# Designing a nanobody against a DUF2442 protein

The target is a DUF2442 domain-containing protein from Bacteroidota: MGIVSNRRKDQELKVVFNDDSLILELDGKETAIPLLWYQSLLQASAEEKANWILSDDGNKLIWKNLNIEILI

The starting nanobody, numbered sequentially along its chain, is: AVQLQASGGGFVQPGGSLRLSCAASGFTLSDYIINWFRQAPGKEREFVSEIGSSGGSTYYADSVKGRFTISRDNSKNTVYLQMNSLRAEDTATYYCAKAPSYRDSFSAAPYWGQGTQVTVSS

Backbone model:
């Protein structure tokens, strides 16, 4: 299980995966999102789970190879 | 208020077909991953199919792959589940759900719609 964390230049954004959840921390607020609802991401390798980018406007996490986006 | 309404269920013979609809009000479906899942009486909920956000990909449970097709019509704010070659074991209440996100005002909790009953029996 990989832990991925990234920080925007002026914000505290962390993305952490455990076995069954995506844990998103933004500006001190933490939300645990069950991966059960994101089956393509749940089934993805740890490398693919970690392979996300932030959209230009900062409103989405994007997994290009999985072709999914999560609004933040 | 956010609502999801599943419809299109009914009685059908084995080998038959049904198309389910999941219509959203109060939010734009194309912004979210939408799932279909089903639950037979006395059993746990089972994942059926998933469609990604705008331009997204599809994913299917092994038990329905090749028989069911998920699609979306963003102009109607609706997701569909085309079910072909239906079997007795497909009998269940089918639900659509919006996958949780950080933006969800309900703290990433999944939002469930009302279910629609599918009964496959001779």
């Amino acid at each position: 299980m990989g832990i991925v964390s990234n920080r925007r230049k002026d914000q505290e954004l962390k993305v952490v995966f455990n076995d069954d959840s995506l844990i998103l921390e933004l500006d001190g607020k933490e939300t645990a999102i069950p991966l059960l609802w994101y089956q393509s991401l749940l089934q993805a390798s740890a490398e693919e789970k970690a392979n996300w980018i932030l959209s230009d406007d900062g409103n989405k996490l994007i997994w290009k190879n999985l072709n999914i986006e999560i609004l933040i | 208020a956010v609502q999801l309404q599943a419809s299109g269920g009914g009685f059908v013979q084995p080998g038959g077909s049904l198309r389910l609809s999941c219509a959203a009000s109060g939010f734009t479906l194309s912004d979210y991953i939408i799932n279909w899942f089903r639950q037979a009486p006395g059993k746990e909920r089972e994942f059926v199919s998933e469609i990604g956000s705008s331009g997204g990909s599809t994913y299917y449970a092994d038990s329905v792959k090749g028989r069911f097709t998920i699609s979306r019509d963003n102009s109607k704010n609706t997701v569909y589940l085309q079910m072909n070659s239906l079997r007795a074991e497909d009998t269940a209440t089918y639900y659509c759900a919006k996958a949780p996100s950080y933006r969800d005002s309900f703290s990433a909790a999944p939002y469930w719609g009302q279910g629609t009953q599918v009964t496959v029996s001779s």

All structures and outcomes here are computed from predictions of the interface, and none is measured.

## Mutant 1

What happens when the binder changes Gly55 to Tyr, Tyr102 to Asp and Pro110 to Met? Gly55 grazes target Asn67, and Pro110 rests on target Trp37. Tyr102 lies against target Leu24, Leu26, Lys29, Thr31 and Ile72, hydrogen-bonding to the Leu26 and Leu71 backbones.

The mutant ranks worse than the starting design, which remains the reference. No reliable pose emerges. A charge may suit Tyr102's largely hydrophobic surroundings poorly, though any of the mutations could be responsible.

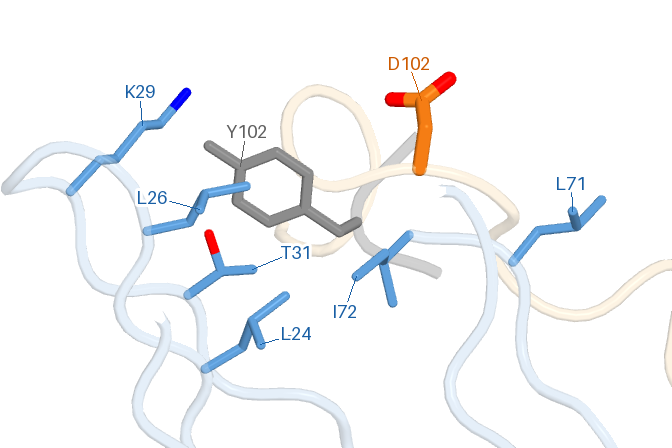
Tyr102 to Asp, old side chain gray and new orange, with target Leu24, Leu26 and Ile72 in blue. Each close-up shows one of several predicted models, with close polar atoms joined by dashes; the text follows the consensus of the predictions, so the two can differ.

## Mutant 2

Binder Asn35 contacts target Trp37 and bonds to its backbone; binder Arg103 touches target Leu71 and Ile72, bonding to the latter's backbone. How do Asn35 to Asp and Arg103 to Glu fare?

The ranking hardly moves, and neither is kept. Asp35 retains only the packing, Glu103 has no lasting contact, and binder Glu50 loses a hydrogen bond to target Ser40. These bonds appear dispensable.

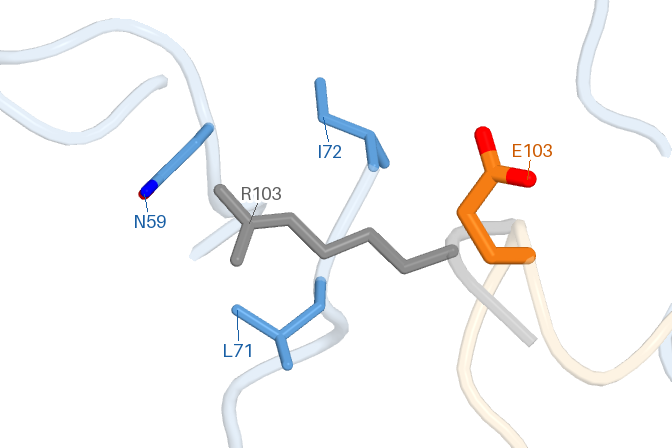
Arg103 to Glu, with target Asn59, Leu71 and Ile72.

## Mutant 3

What about Ser57 to Thr with Arg103 to Phe? Binder Ser57 hydrogen-bonds to the backbone of target Leu66, while Arg103 lies on the target's last two residues.

This ranks about level, so the reference stays. The pose is uncertain, but tolerance of both Glu and Phe suggests that position 103 contributes little.

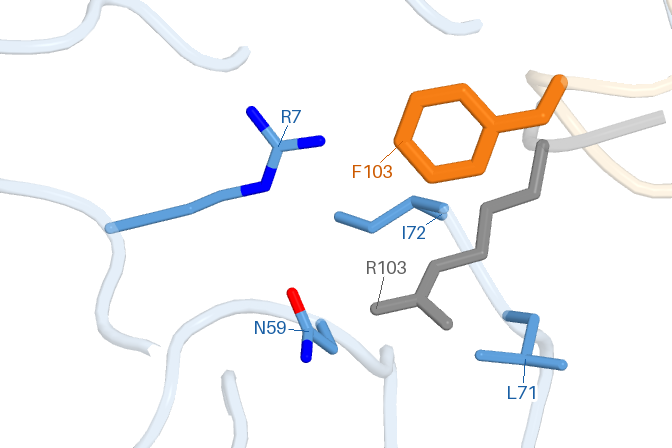
Arg103 to Phe, with target Arg7, Asn59, Leu71 and Ile72.

## Mutant 4

In the binder's CDR1, Asp31 brushes target Leu71, and Ile33 meets target Tyr38 and Ile68. What follows from Asp31 to Met and Ile33 to Tyr?

The mutant roughly ties with the reference and is set aside. Without a dependable pose, contacts cannot explain why.

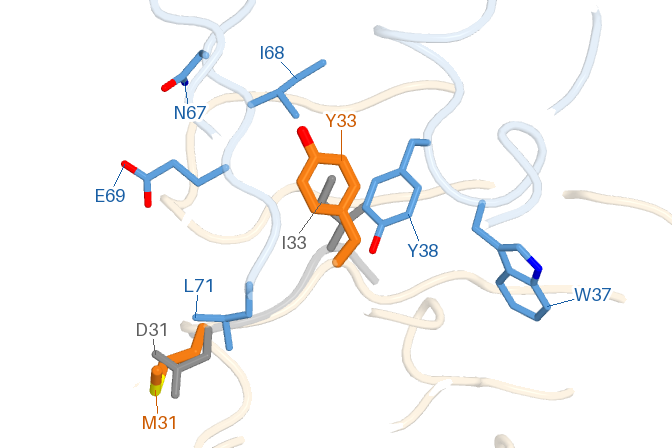
Ile33 to Tyr and Asp31 to Met, with target Tyr38, Ile68 and Leu71.

## Mutant 5

How does the binder respond to Asn35 to Arg and Glu50 to Asn? Asn35 bonds to target Trp37. Glu50 touches target Tyr38 and Gln39, hydrogen-bonding to the Gln39 and Ser40 backbones and the Ser40 side chain.

It ranks worse and cannot be placed confidently. The shorter Asn may miss Glu50's partners, or Arg may crowd target Trp37.

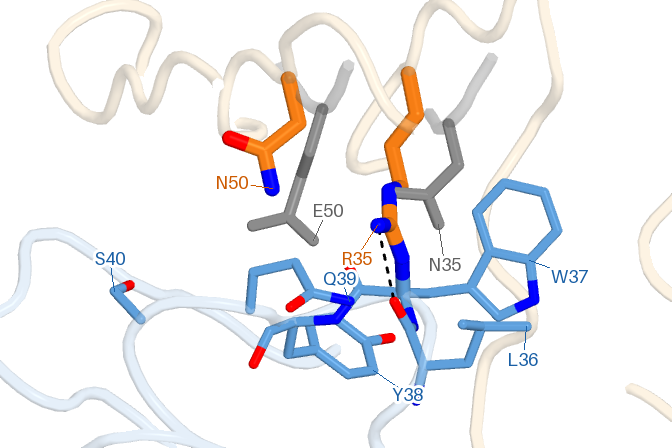
Glu50 to Asn and Asn35 to Arg, with target Leu36 through Ser40.

## Mutant 6

Binder Ile34 has no stable target contact, Gly55 skims target Asn67, and binder Ala99 sits against target Trp37 and Tyr38. Where do Ile34 to Thr, Gly55 to Asp and Ala99 to Met lead?

They lead to a worse rank and an unresolved pose. Met may fit poorly against the rings, but its effect is not isolated.

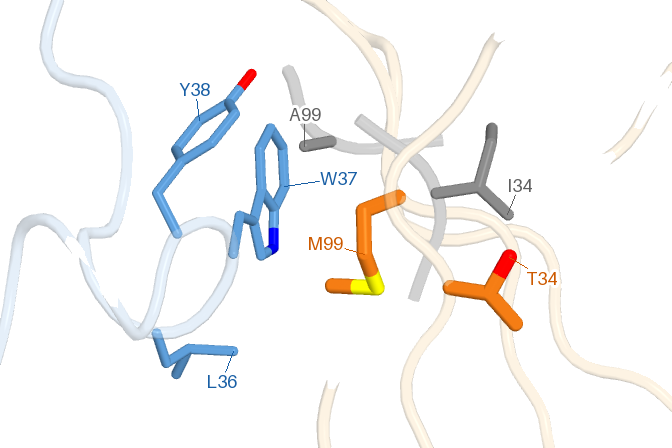
Ala99 to Met and Ile34 to Thr, with target Leu36, Trp37 and Tyr38.

## Mutant 7

What do Ala99 to Ile and Tyr102 to Phe do? These binder positions face target Trp37 and Tyr38, and the target patch around Leu24, respectively.

The rank is essentially unchanged, and the reference stands. Ile99 touches both rings, though binder Asn35, Ala97 and Pro100 stop packing against target Trp37. Phe102 loses the bond to target Leu26, keeps that to Leu71, and reaches target Leu22, Ile23, Ile33 and Ile70. Gains and losses may cancel.

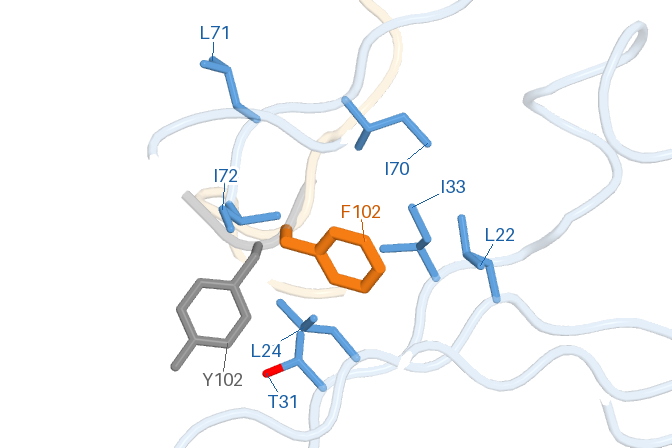
Tyr102 to Phe, with target Leu22, Leu24, Ile33 and Ile70.

## Mutant 8

Binder Gly55 lies at the edge of target Asn67, and binder Ala99 against target Trp37 and Tyr38. How does Gly55 to Asp do alongside Ala99 to Lys?

The pair ranks worse, with no trustworthy pose. Burying lysine's charge could be costly, although Asp55 also appears in mutant 6 and may contribute.

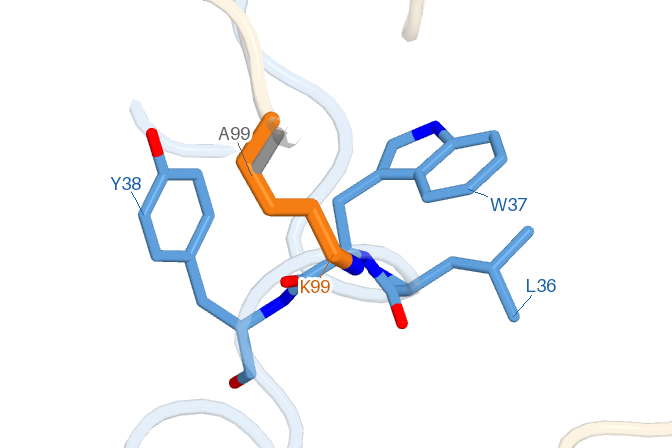
Ala99 to Lys, laid onto the reference's pose, with target Leu36, Trp37 and Tyr38.

## Mutant 9

Binder Tyr59 leans on target Gln39 and Gln43, and binder Ser101 on target Leu71. What comes of Tyr59 to Phe and Ser101 to Gly?

The mutant ranks better and becomes the reference. Phe59 adds contact with target Ser40, while Gly101 only grazes the target. Binder Asn35 and Glu50 lose some packing, and Arg103 its hydrogen bond. The ring may settle better without its hydroxyl, or glycine may relax CDR3; the contacts leave this open.

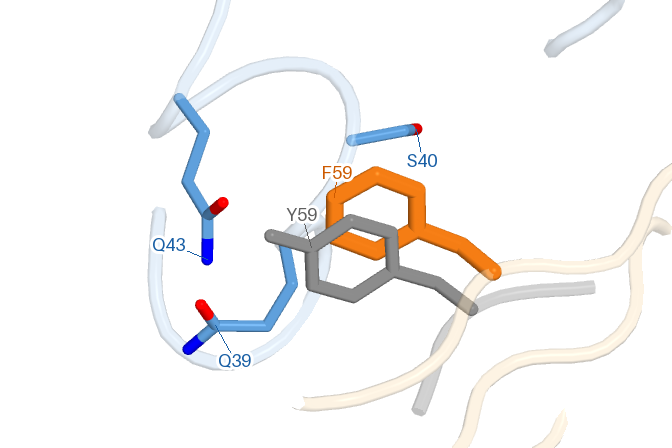
Tyr59 to Phe, with target Gln39, Ser40 and Gln43.

## Mutant 10

What if the binder takes Ala99 to Lys and Gly101 to Pro? Ala99 abuts target Trp37 and Tyr38, and Gly101 lightly touches target Ile33, Tyr38, Ile70 and Leu71.

It ranks far worse. The pose is unreliable, but proline may distort CDR3, adding to any cost of burying lysine.

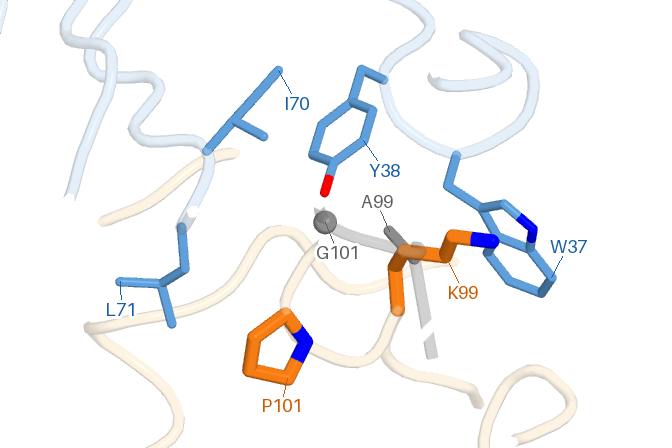
Ala99 to Lys and Gly101 to Pro, with target Trp37, Tyr38, Ile70 and Leu71.

## Mutant 11

Binder Ile33 now rests on target Tyr38, and binder Phe106 on target Lys29 and Thr31. How do Ile33 to Thr and Phe106 to Leu compare?

Ranking far better, this mutant is the new reference. Thr33 still meets target Tyr38, and Leu106 keeps only target Thr31. Hydrogen bonds appear between binder Glu50 and the target Ser40 backbone, and between the binder Ser105 backbone and target Thr31. One or both smaller side chains may let their neighbors approach more closely.

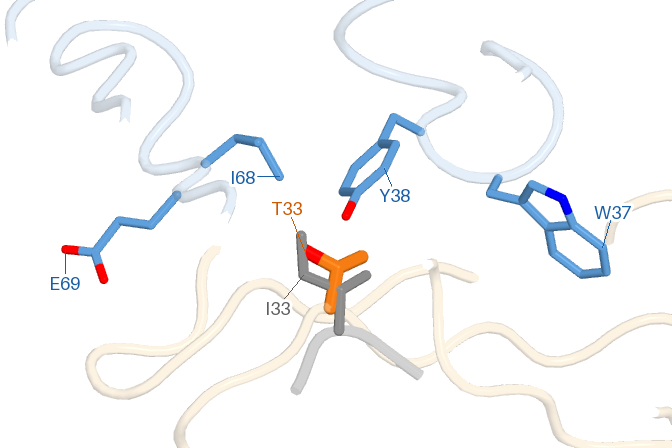
Ile33 to Thr, with target Trp37, Tyr38, Ile68 and Glu69.

## Mutant 12

What is the effect of Gly52 to Glu and Pro100 to Arg? Binder Gly52 brushes target Asn67 and Ile68. Binder Pro100 lies on target Trp37, and its backbone bonds to target Tyr38.

The result ranks far worse and has no convincing pose. Long, charged side chains probably lack room at one or both sites.

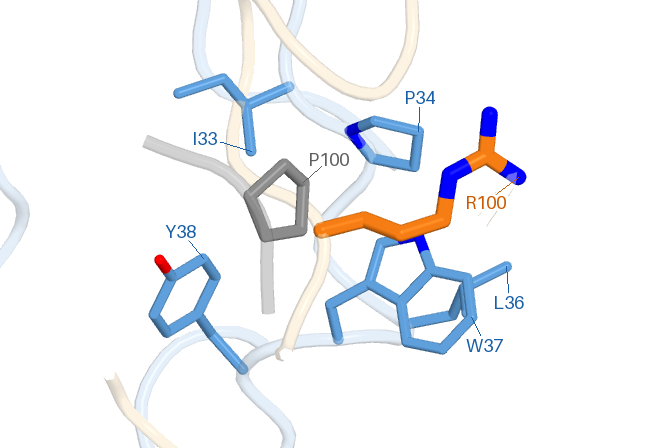
Pro100 to Arg, laid onto the reference's pose, with target Pro34, Trp37 and Tyr38.

## Mutant 13

Binder Ser57 bonds to target Leu66 and touches Asn67, while binder Pro100 engages target Trp37 and Tyr38. How do Ser57 to Phe and Pro100 to Val perform?

They rank far worse, and the placement is uncertain. Both Pro100 replacements accompany large drops, suggesting that its ring shapes the loop, though neither is tested alone.

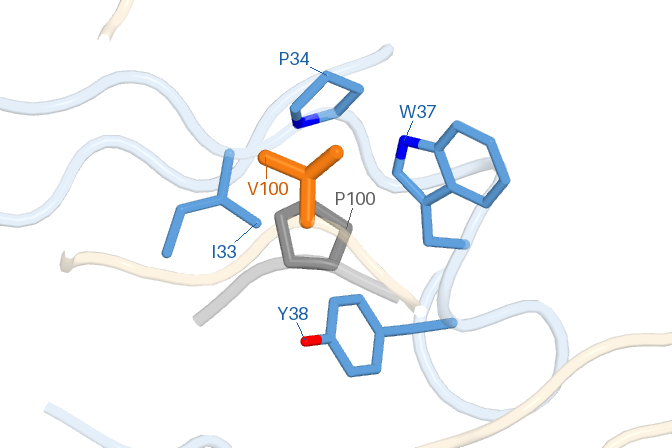
Pro100 to Val, with target Ile33, Pro34, Trp37 and Tyr38.

## Mutant 14

What results from Leu29 to Val, Ile34 to Met and Ala108 to Gly? None of these binder residues consistently touches the target.

The mutant ranks better and takes over as the reference. The new residues also lack lasting contacts, but binder Ser105 gains a hydrogen bond to the backbone of target Ala32. An indirect adjustment of the loops is plausible.

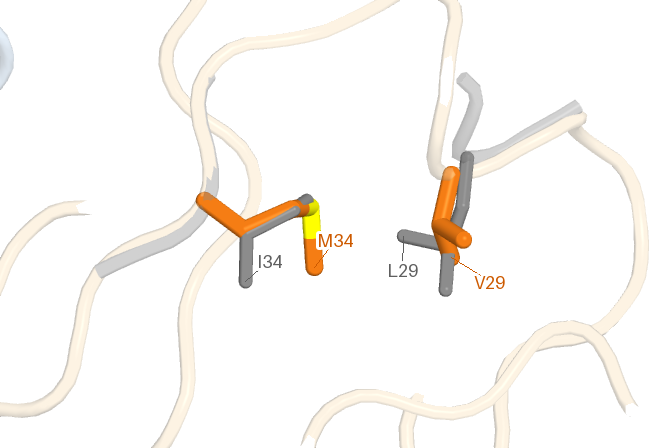
Leu29 to Val and Ile34 to Met, with no target residue near enough to draw.

## Mutant 15

Binder Ser53 hydrogen-bonds to target Glu69, and binder Leu106 contacts target Thr31. What happens with Ser53 to Asp and Leu106 to Pro?

The rank is far worse. Asp53 forms a salt bridge with target Lys60 but presses against the like-charged Glu69. Pro106 merely skims target Ala32, and binder Ser105 loses its bonds and packing with target Thr31. Repulsion, loop distortion or both likely outweigh the salt bridge.

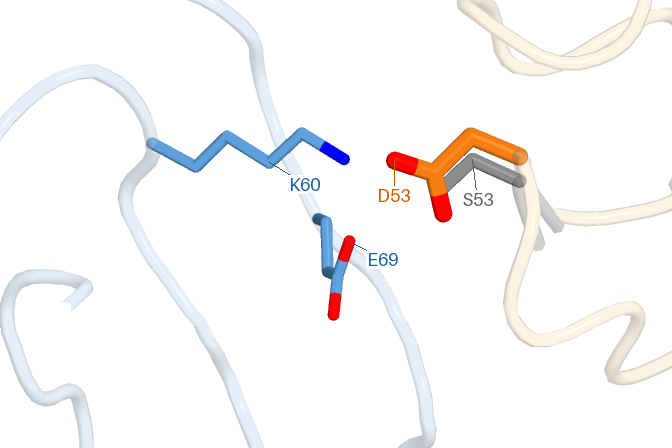
Ser53 to Asp, with target Lys60 and Glu69.

## Mutant 16

How does the binder fare with Ser54 to Arg, Ala99 to Lys and Ser105 to Tyr? Ser54 grazes target Glu69, Ala99 meets target Trp37 and Tyr38, and Ser105 bonds to target Thr31 and Ala32.

It ranks far worse. Arg54 finds no stable partner, while Lys99 and Tyr105 both touch and hydrogen-bond to target Trp37. Of serine's bonds, only the one from its backbone to target Thr31 survives. Binder Thr33, Asn35 and Glu50 each lose an interaction with target Trp37 through Gln39, suggesting that the added bulk displaces existing contacts.

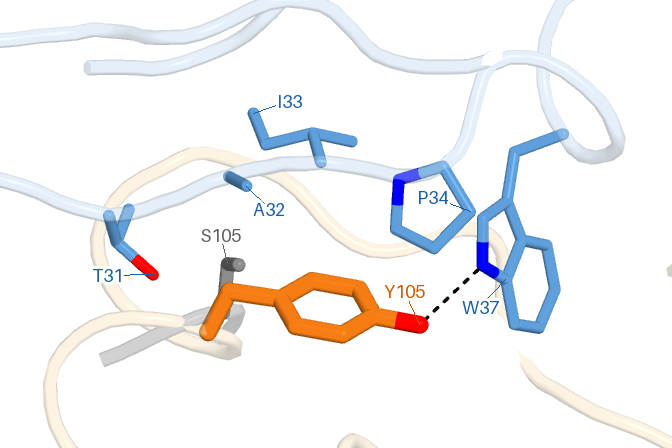
Ser105 to Tyr, with target Thr31 through Pro34 and Trp37.

## What this target wants

The best design is mutant 14, which ranks far better than the start and has a moderately confident predicted interface: AVQLQASGGGFVQPGGSLRLSCAASGFTVSDYTMNWFRQAPGKEREFVSEIGSSGGSTFYADSVKGRFTISRDNSKNTVYLQMNSLRAEDTATYYCAKAPGYRDSLSGAPYWGQGTQVTVSS

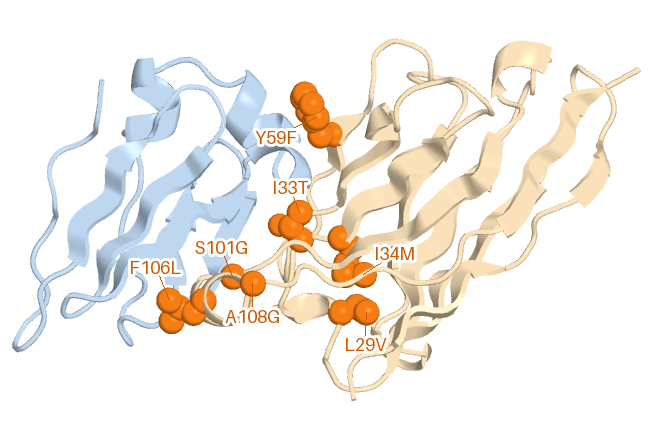
The final complex, with the target pale blue, the binder pale orange and side chains changed from the start as orange spheres.

The predictions favor a binder that surrounds target Trp37 and Tyr38 with compact residues (Thr33, Ala97, Ala99, Pro100, Pro110) and framework aromatics (Phe37, Trp112). They also favor an aromatic at binder position 102 for the hydrophobic patch around target Leu24. Binder Asn35, Glu50, Ser53, Ser57 and Ser105 supply hydrogen bonds, many to the target's backbone.

The predicted gains come from modest changes, credited only as groups: Phe59 with Gly101, Thr33 with Leu106, and Val29 with Met34 and Gly108. Binder position 103 appears permissive.

Although every mutation is tested in company, the predictions argue against Lys99, Asp102 or Asp53 in the binder, new prolines at 101 or 106, and replacing Glu50, Gly55, Pro100 or Ser105. They favor preserving the existing hydrogen-bond network over adding contacts with bulky side chains.